Target (GHKL domain-containing protein from Marivirga): MLNTVDQYNKLKESDKLLFGYKGFIDETLISNLMTIVENKLGMVEYNSRLKKKIFNILVEVVQNVYHSSEENTRVSQVLRNVYILLVKRNDGYEVLSGNYIRNEQIDKLKDTIEEVNKMDENSLRESYRDRLDKGAISDNGRAGLGIMDMVRKSGNRLDYDFINFDKEFSLFSLKVNINNNQ

Starting binder: MSEDEAVIILNHIPVSDLNKKSKELNIPIEVIESKYSDEDDPMPWVKVRRKNARKVVKELKKLYKEVYEAMKR

Modelled complex:
Amino acid sequence: MLNTVDQYNKLKESDKLLFGYKGFIDETLISNLMTIVENKLGMVEYNSRLKKKIFNILVEVVQNVYHSSEENTRVSQVLRNVYILLVKRNDGYEVLSGNYIRNEQIDKLKDTIEEVNKMDENSLRESYRDRLDKGAISDNGRAGLGIMDMVRKSGNRLDYDFINFDKEFSLFSLKVNINNNQ
Amino acid sequence: MSEDEAVIILNHIPVSDLNKKSKELNIPIEVIESKYSDEDDPMPWVKVRRKNARKVVKELKKLYKEVYEAMKR
């Protein structure tokens, strides 16, 4: 069972949950959910550059959880569930997500995130362009592009965690911090 | 929460509009107020069966667009 309640309960009193979803996703749901979120951002964020940044980061997060959920085909419906939260803070926004991954994939995903988290802005730009020019040769290449784009657009390291589910799967939790100003 | 459910968390949609859509679609929609909800900023949790999630989210999109356009006026 996804821990949407645990993520929700960790919010500070000053934080405001703007949007949340828990369940399965597909292309139709994503399209409709993203339209809802775009309209919501239009009501609460008047800085058009920041609004576009938040939306673009959310697109990358949603694509990340969608691709992970598709890799869990022919498994139980619980393992296909994801969560996505958008939170407004006093000093910015948070985009939170969760999806299940195979335990055998944890180390590689962790290494990818840690590698990207250590890159400076120039190294990240060069790595992103190089990987984009070569195309998405493998699922690992595609996941790496999404991670790089989240860090590049947010300007922040990604926070993440793994919570064991059973002997084959764990819940991967991701948080992207987005500042109002730099 | 059941594995056979989807939850959408979205403010600025009146519970009466959700109840009307539930009746119009003949789809059970459970509305739960969160602890962060108040009279000025209601934050309902909209729970539906998994099989109805696509249709309910599509209708929520339409309702929310109407709310957004009304607030711009």

All structures and binding outcomes described here were computed, not measured.

## Variant 1: A6→S

A6, in the binder's first strand, lay against target Y21. The A6→S variant was predicted to bind more tightly than the starting design and became the incumbent. Serine kept the contact and added a hydrogen bond to Y21, the likely source of the gain.

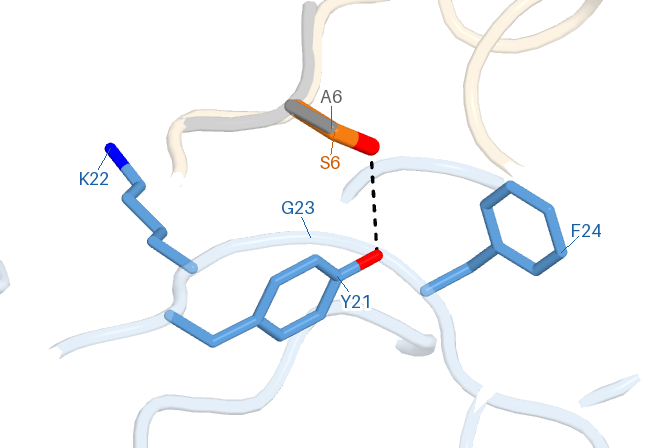
A6→S beside target Y21, K22 and F24, with the old side chain gray, the new one orange and target residues blue. In every panel, a dashed line is a polar contact in that particular model; only those that persist from model to model count as bonds in the text.

## Variant 2: A53→Y

A53, in the binder's second helix, grazed target F24 and L29. A53→Y sharply weakened predicted affinity and was dropped. The variant could not be placed reliably on the target, possibly because this site had no room for a ring.

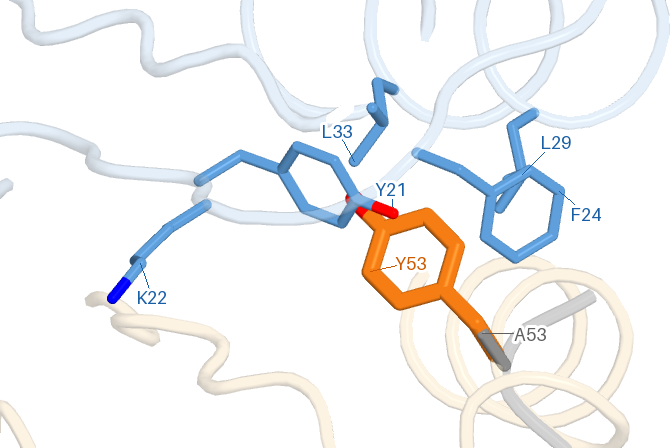
A53→Y laid onto the earlier pose, near target F24, L29 and L33.

## Variant 3: K61→A

K61, further along that helix, hydrogen-bonded to target N32 and rested against N32, T35 and I36. The K61→A variant was predicted to bind better and replaced the incumbent. Alanine lost the hydrogen bond but kept the packing, and binder K58 gained contact with N32. A small, helix-favoring residue may have let the two helices sit together more comfortably.

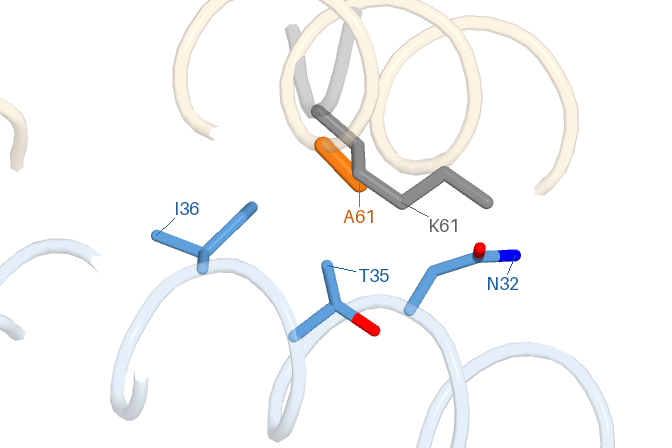
K61→A facing target N32, T35 and I36.

## Variant 4: H12→Y

Binder loop residue H12 made only marginal contact with target M43. Modeling suggested that the binder retained its affinity upon H12→Y, and the incumbent stayed. Tyrosine hydrogen-bonded to target K16, apparently with little net benefit.

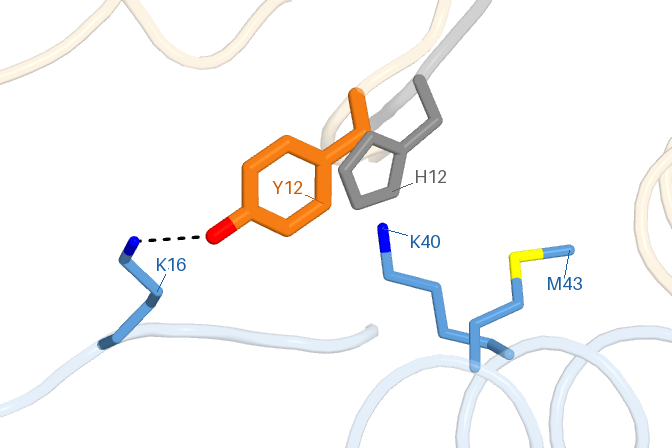
H12→Y near target K16, K40 and M43.

## Variant 5: R54→M/A61→G

Binder R54 lay against target F24 and L29 and formed a salt bridge with D26, while A61 met target N32, T35 and I36. The double mutant was predicted to be strongly affinity-reducing and was discarded. No dependable binding mode emerged. Methionine cannot form the salt bridge and glycine tends to destabilize helices, so either mutation could have been responsible.

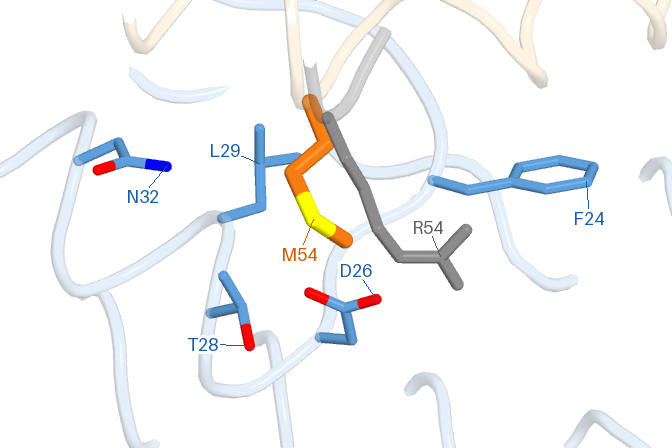
R54→M with target F24, D26 and L29.

## Variant 6: E5→H/I9→V

Binder loop residue E5 brushed target K22. I9, in the first strand, contacted target Y8, L17 and G20 and shared a backbone hydrogen bond with G20. The variant was predicted to bind less tightly than the incumbent and was not kept. Histidine still only brushed K22, and valine lost Y8 while keeping the rest. Reduced hydrophobic packing was a plausible cause, although removal of the acid near K22 could also have mattered.

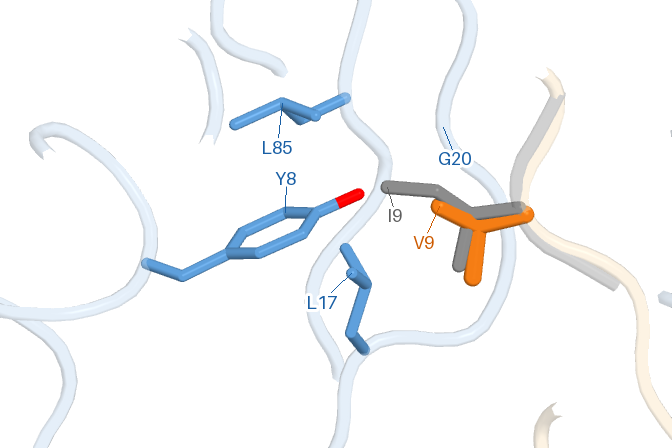
I9→V with target Y8, L17 and G20.

## Variant 7: R54→D/A61→D

These mutations replaced the binder arginine paired with target D26 and the alanine facing target N32, T35 and I36. Together they greatly weakened predicted affinity, and the incumbent stayed. The placement of the binder became uncertain. An aspartate at 54 would be expected to repel D26, and one at 61 would press a charge against I36, but their effects were not separated.

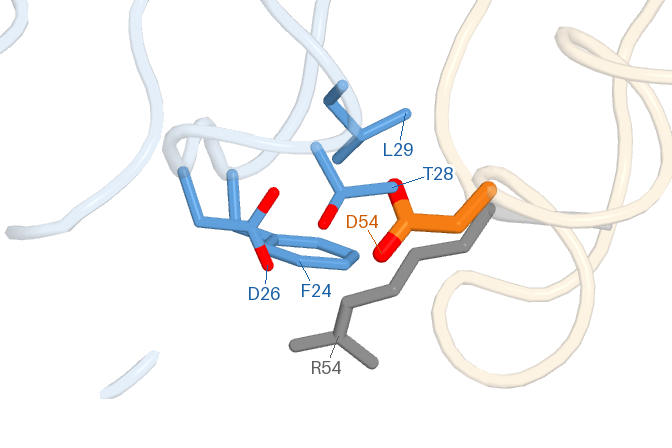
R54→D laid onto the earlier pose, near target F24, D26 and L29.

## Variant 8: Y36→F

Binder loop residue Y36 leaned on target Y8 and hydrogen-bonded to its backbone. The Y36→F variant was predicted to bind about as well and was not adopted. Phenylalanine preserved the packing without the bond, suggesting that the hydroxyl was dispensable.

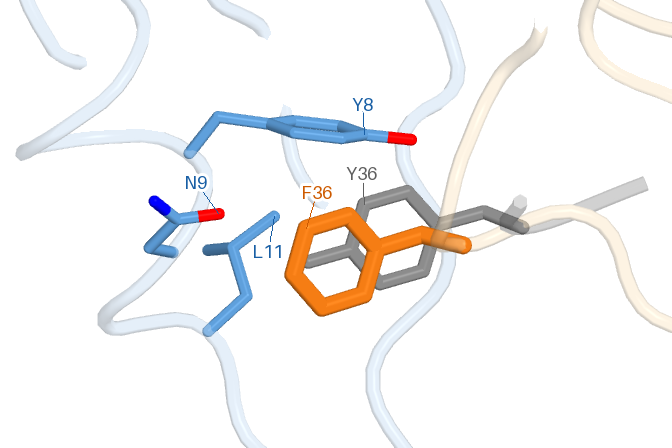
Y36→F beside target Y8, N9 and L11.

## Variant 9: M71→W

M71, near the end of the binder's second helix, touched target M43. Modeled affinity was essentially retained upon M71→W, which was not carried forward. Tryptophan also reached target G42 and Y46, and binder K35 met target Y8. Extra bulk at this edge of the interface seemed tolerated but unrewarded.

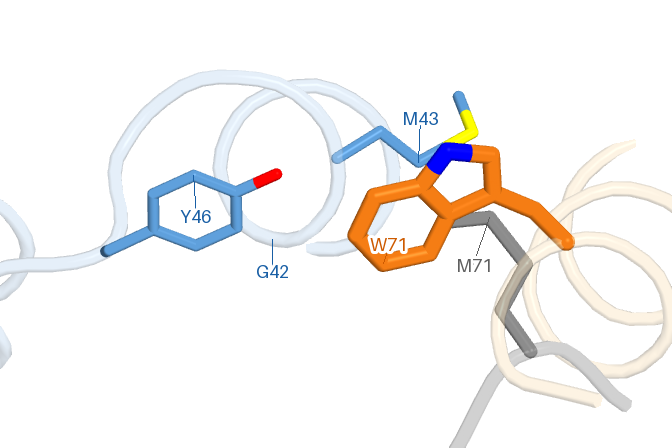
M71→W with target G42, M43 and Y46.

## Variant 10: N11→H/Y64→T

Binder loop residue N11 hydrogen-bonded to target K40, and Y64, in the second helix, lay against target I36 and K40. The double mutant was predicted to be affinity-enhancing, and both mutations entered the incumbent. Histidine only skimmed K40, threonine kept the tyrosine's partners, and binder K65 gained contact with target N39. A smaller residue at 64 may have let the helix settle closer, but neither mutation could be credited alone.

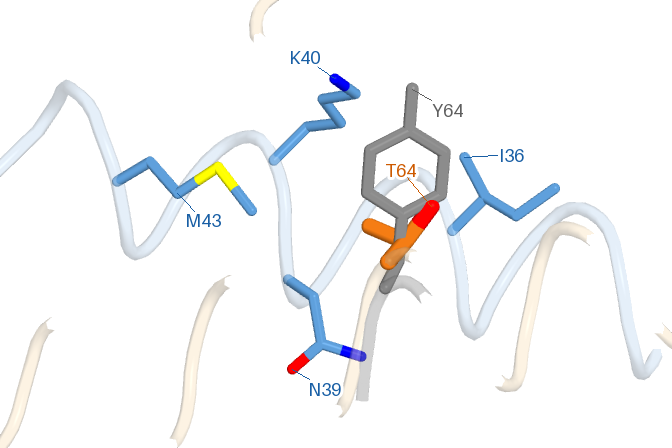
Y64→T with target I36, N39 and K40.

## Variant 11: D38→P

Binder loop residue D38 had no persistent contact with the target. The D38→P variant was predicted to bind about as tightly as the incumbent, which stayed. Proline also lay clear of the target, probably explaining the tolerance, although binder Y36 picked up packing with target V5 and a hydrogen bond with Y8.

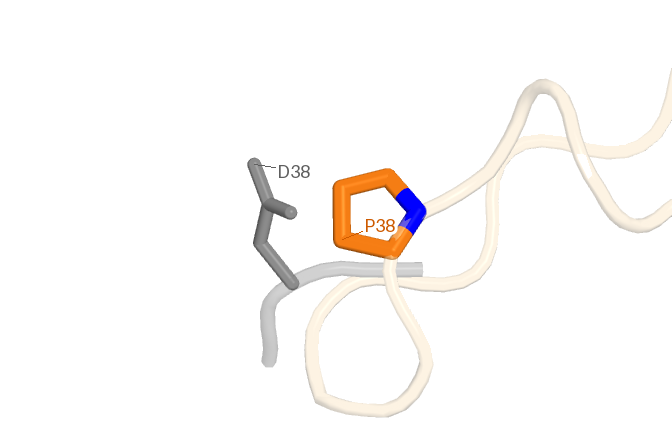
D38→P, with the old binder laid onto the new pose and no target residue close enough to draw.

## Variant 12: R50→Q

R50, early in the binder's second helix, contacted target F24 and Q77 and hydrogen-bonded to the latter. R50→Q left predicted affinity much as it was and was not kept. Glutamine gave up Q77 but stayed against F24 and hydrogen-bonded to its backbone, while binder K35 touched target Y8. These changes may have roughly balanced.

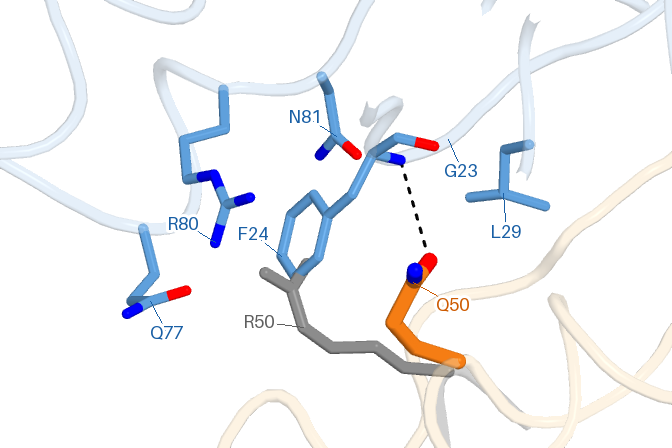
R50→Q with target F24, Q77 and R80.

## Variant 13: V57→Y

V57, midway along the binder's second helix, nestled among target L29, N32 and L33. The V57→Y variant was predicted to bind far worse and was rejected. It yielded no trustworthy complex, most likely because tyrosine was too large for this mostly hydrophobic site.

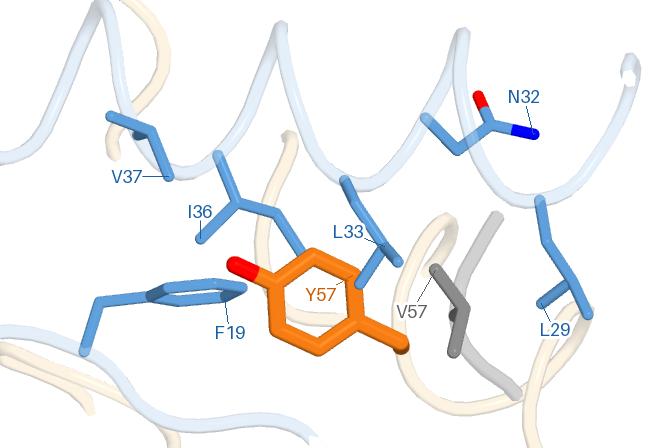
V57→Y laid onto the earlier pose, among target L29, N32 and L33.

## Variant 14: R50→N

Binder R50, still paired with target F24 and Q77, was next shortened to asparagine. Modeling suggested that affinity was retained, and the incumbent stayed. Asparagine touched only F24. As with glutamine, the result implied that neither the positive charge nor the bond to Q77 was essential.

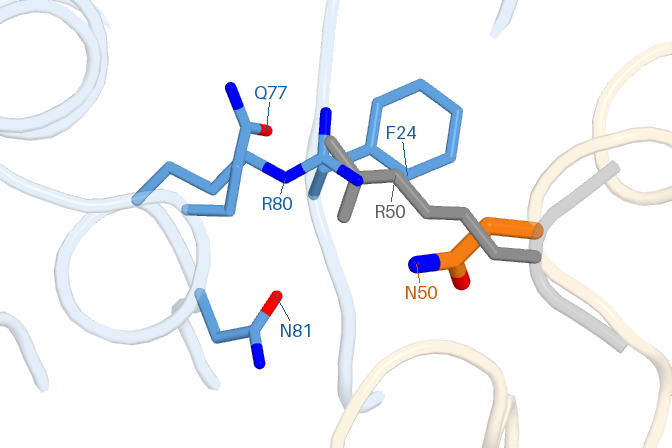
R50→N with target F24, Q77 and R80.

## Variant 15: H11→S

Binder H11, just beyond the first strand, made glancing contact with target K40. The mutant was predicted to be strongly affinity-enhancing and became the incumbent. Serine had no lasting target contact, but binder V7 now lay against target G23 and F24, and binder H12 hydrogen-bonded to the backbone of target L18. The benefit therefore seemed indirect, with the small residue perhaps allowing the strand and loop to reseat.

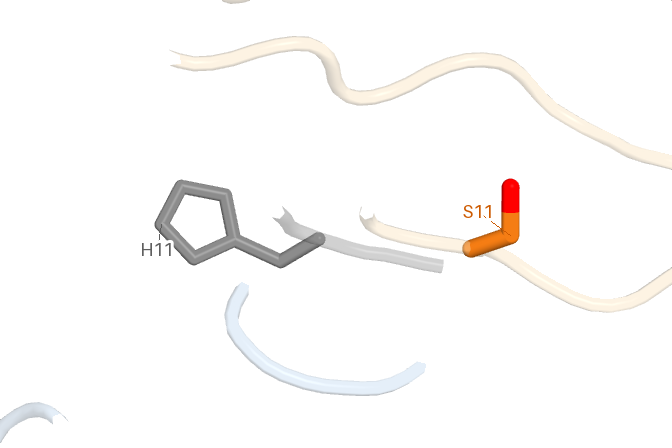
H11→S, with the old binder laid onto the new pose and no target residue close enough to draw.

## Variant 16: V57→I

Binder V57 again sat among target L29, N32 and L33. The V57→I variant was predicted to bind about as tightly as the incumbent and was not adopted. Isoleucine kept those contacts and reached target Y21. The site evidently accommodated a slightly larger aliphatic group, though not tyrosine.

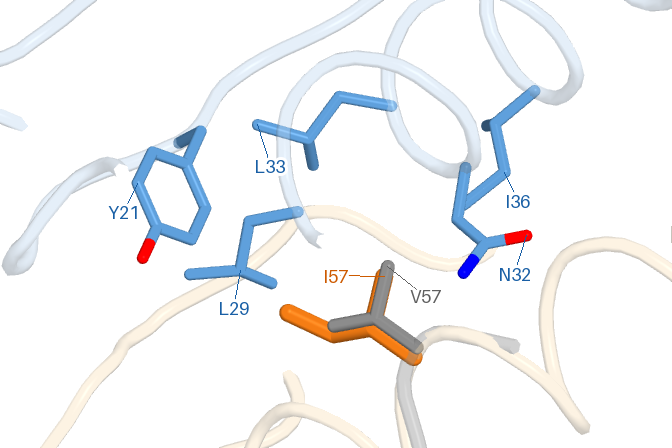
V57→I with target Y21, L29, N32 and L33.

## Final design

Variant 15 was the best overall, carrying A6→S/N11→S/K61→A/Y64→T relative to the start. Its interface was modeled with confidence, and it was predicted to bind far better than the starting design.

Final binder: MSEDESVIILSHIPVSDLNKKSKELNIPIEVIESKYSDEDDPMPWVKVRRKNARKVVKELAKLTKEVYEAMKR

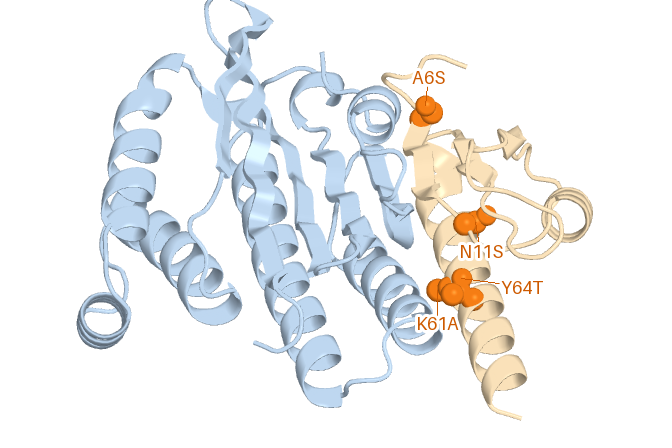
The final complex, with the target pale blue, the binder pale orange and side chains that differ from the start shown as orange spheres.

The binder's first strand had shifted by one residue. Its backbone bonds to target K22 and G20, initially made by V7 and I9, now came from I8 and L10, and S6 no longer held Y21.

## What the predictions favored

The predictions favored a binder strand paired with target G20 and K22, with hydrophobic side chains at binder positions 7, 9 and 10 covering target L17, F19, Y21 and F24. Serine was preferred to histidine at 11. Beside the strand, binder W45 covered target Y8 and L17, and binder D41 paired with target K16, although neither was varied.

Along the target helix from L29 to M43, the predictions favored compact binder residues: alanine at 53, valine or isoleucine at 57, alanine at 61 and, less certainly, threonine at 64. Arginine at 54, opposite target D26, appeared worth keeping, though it was only replaced together with A61. Binder positions 12, 36, 38, 50 and 71 tolerated the substitutions tried without clear gain. The changes to avoid were tyrosine at 53 or 57, loss of R54 combined with glycine or aspartate at 61, and, in the earlier strand register, E5→H/I9→V.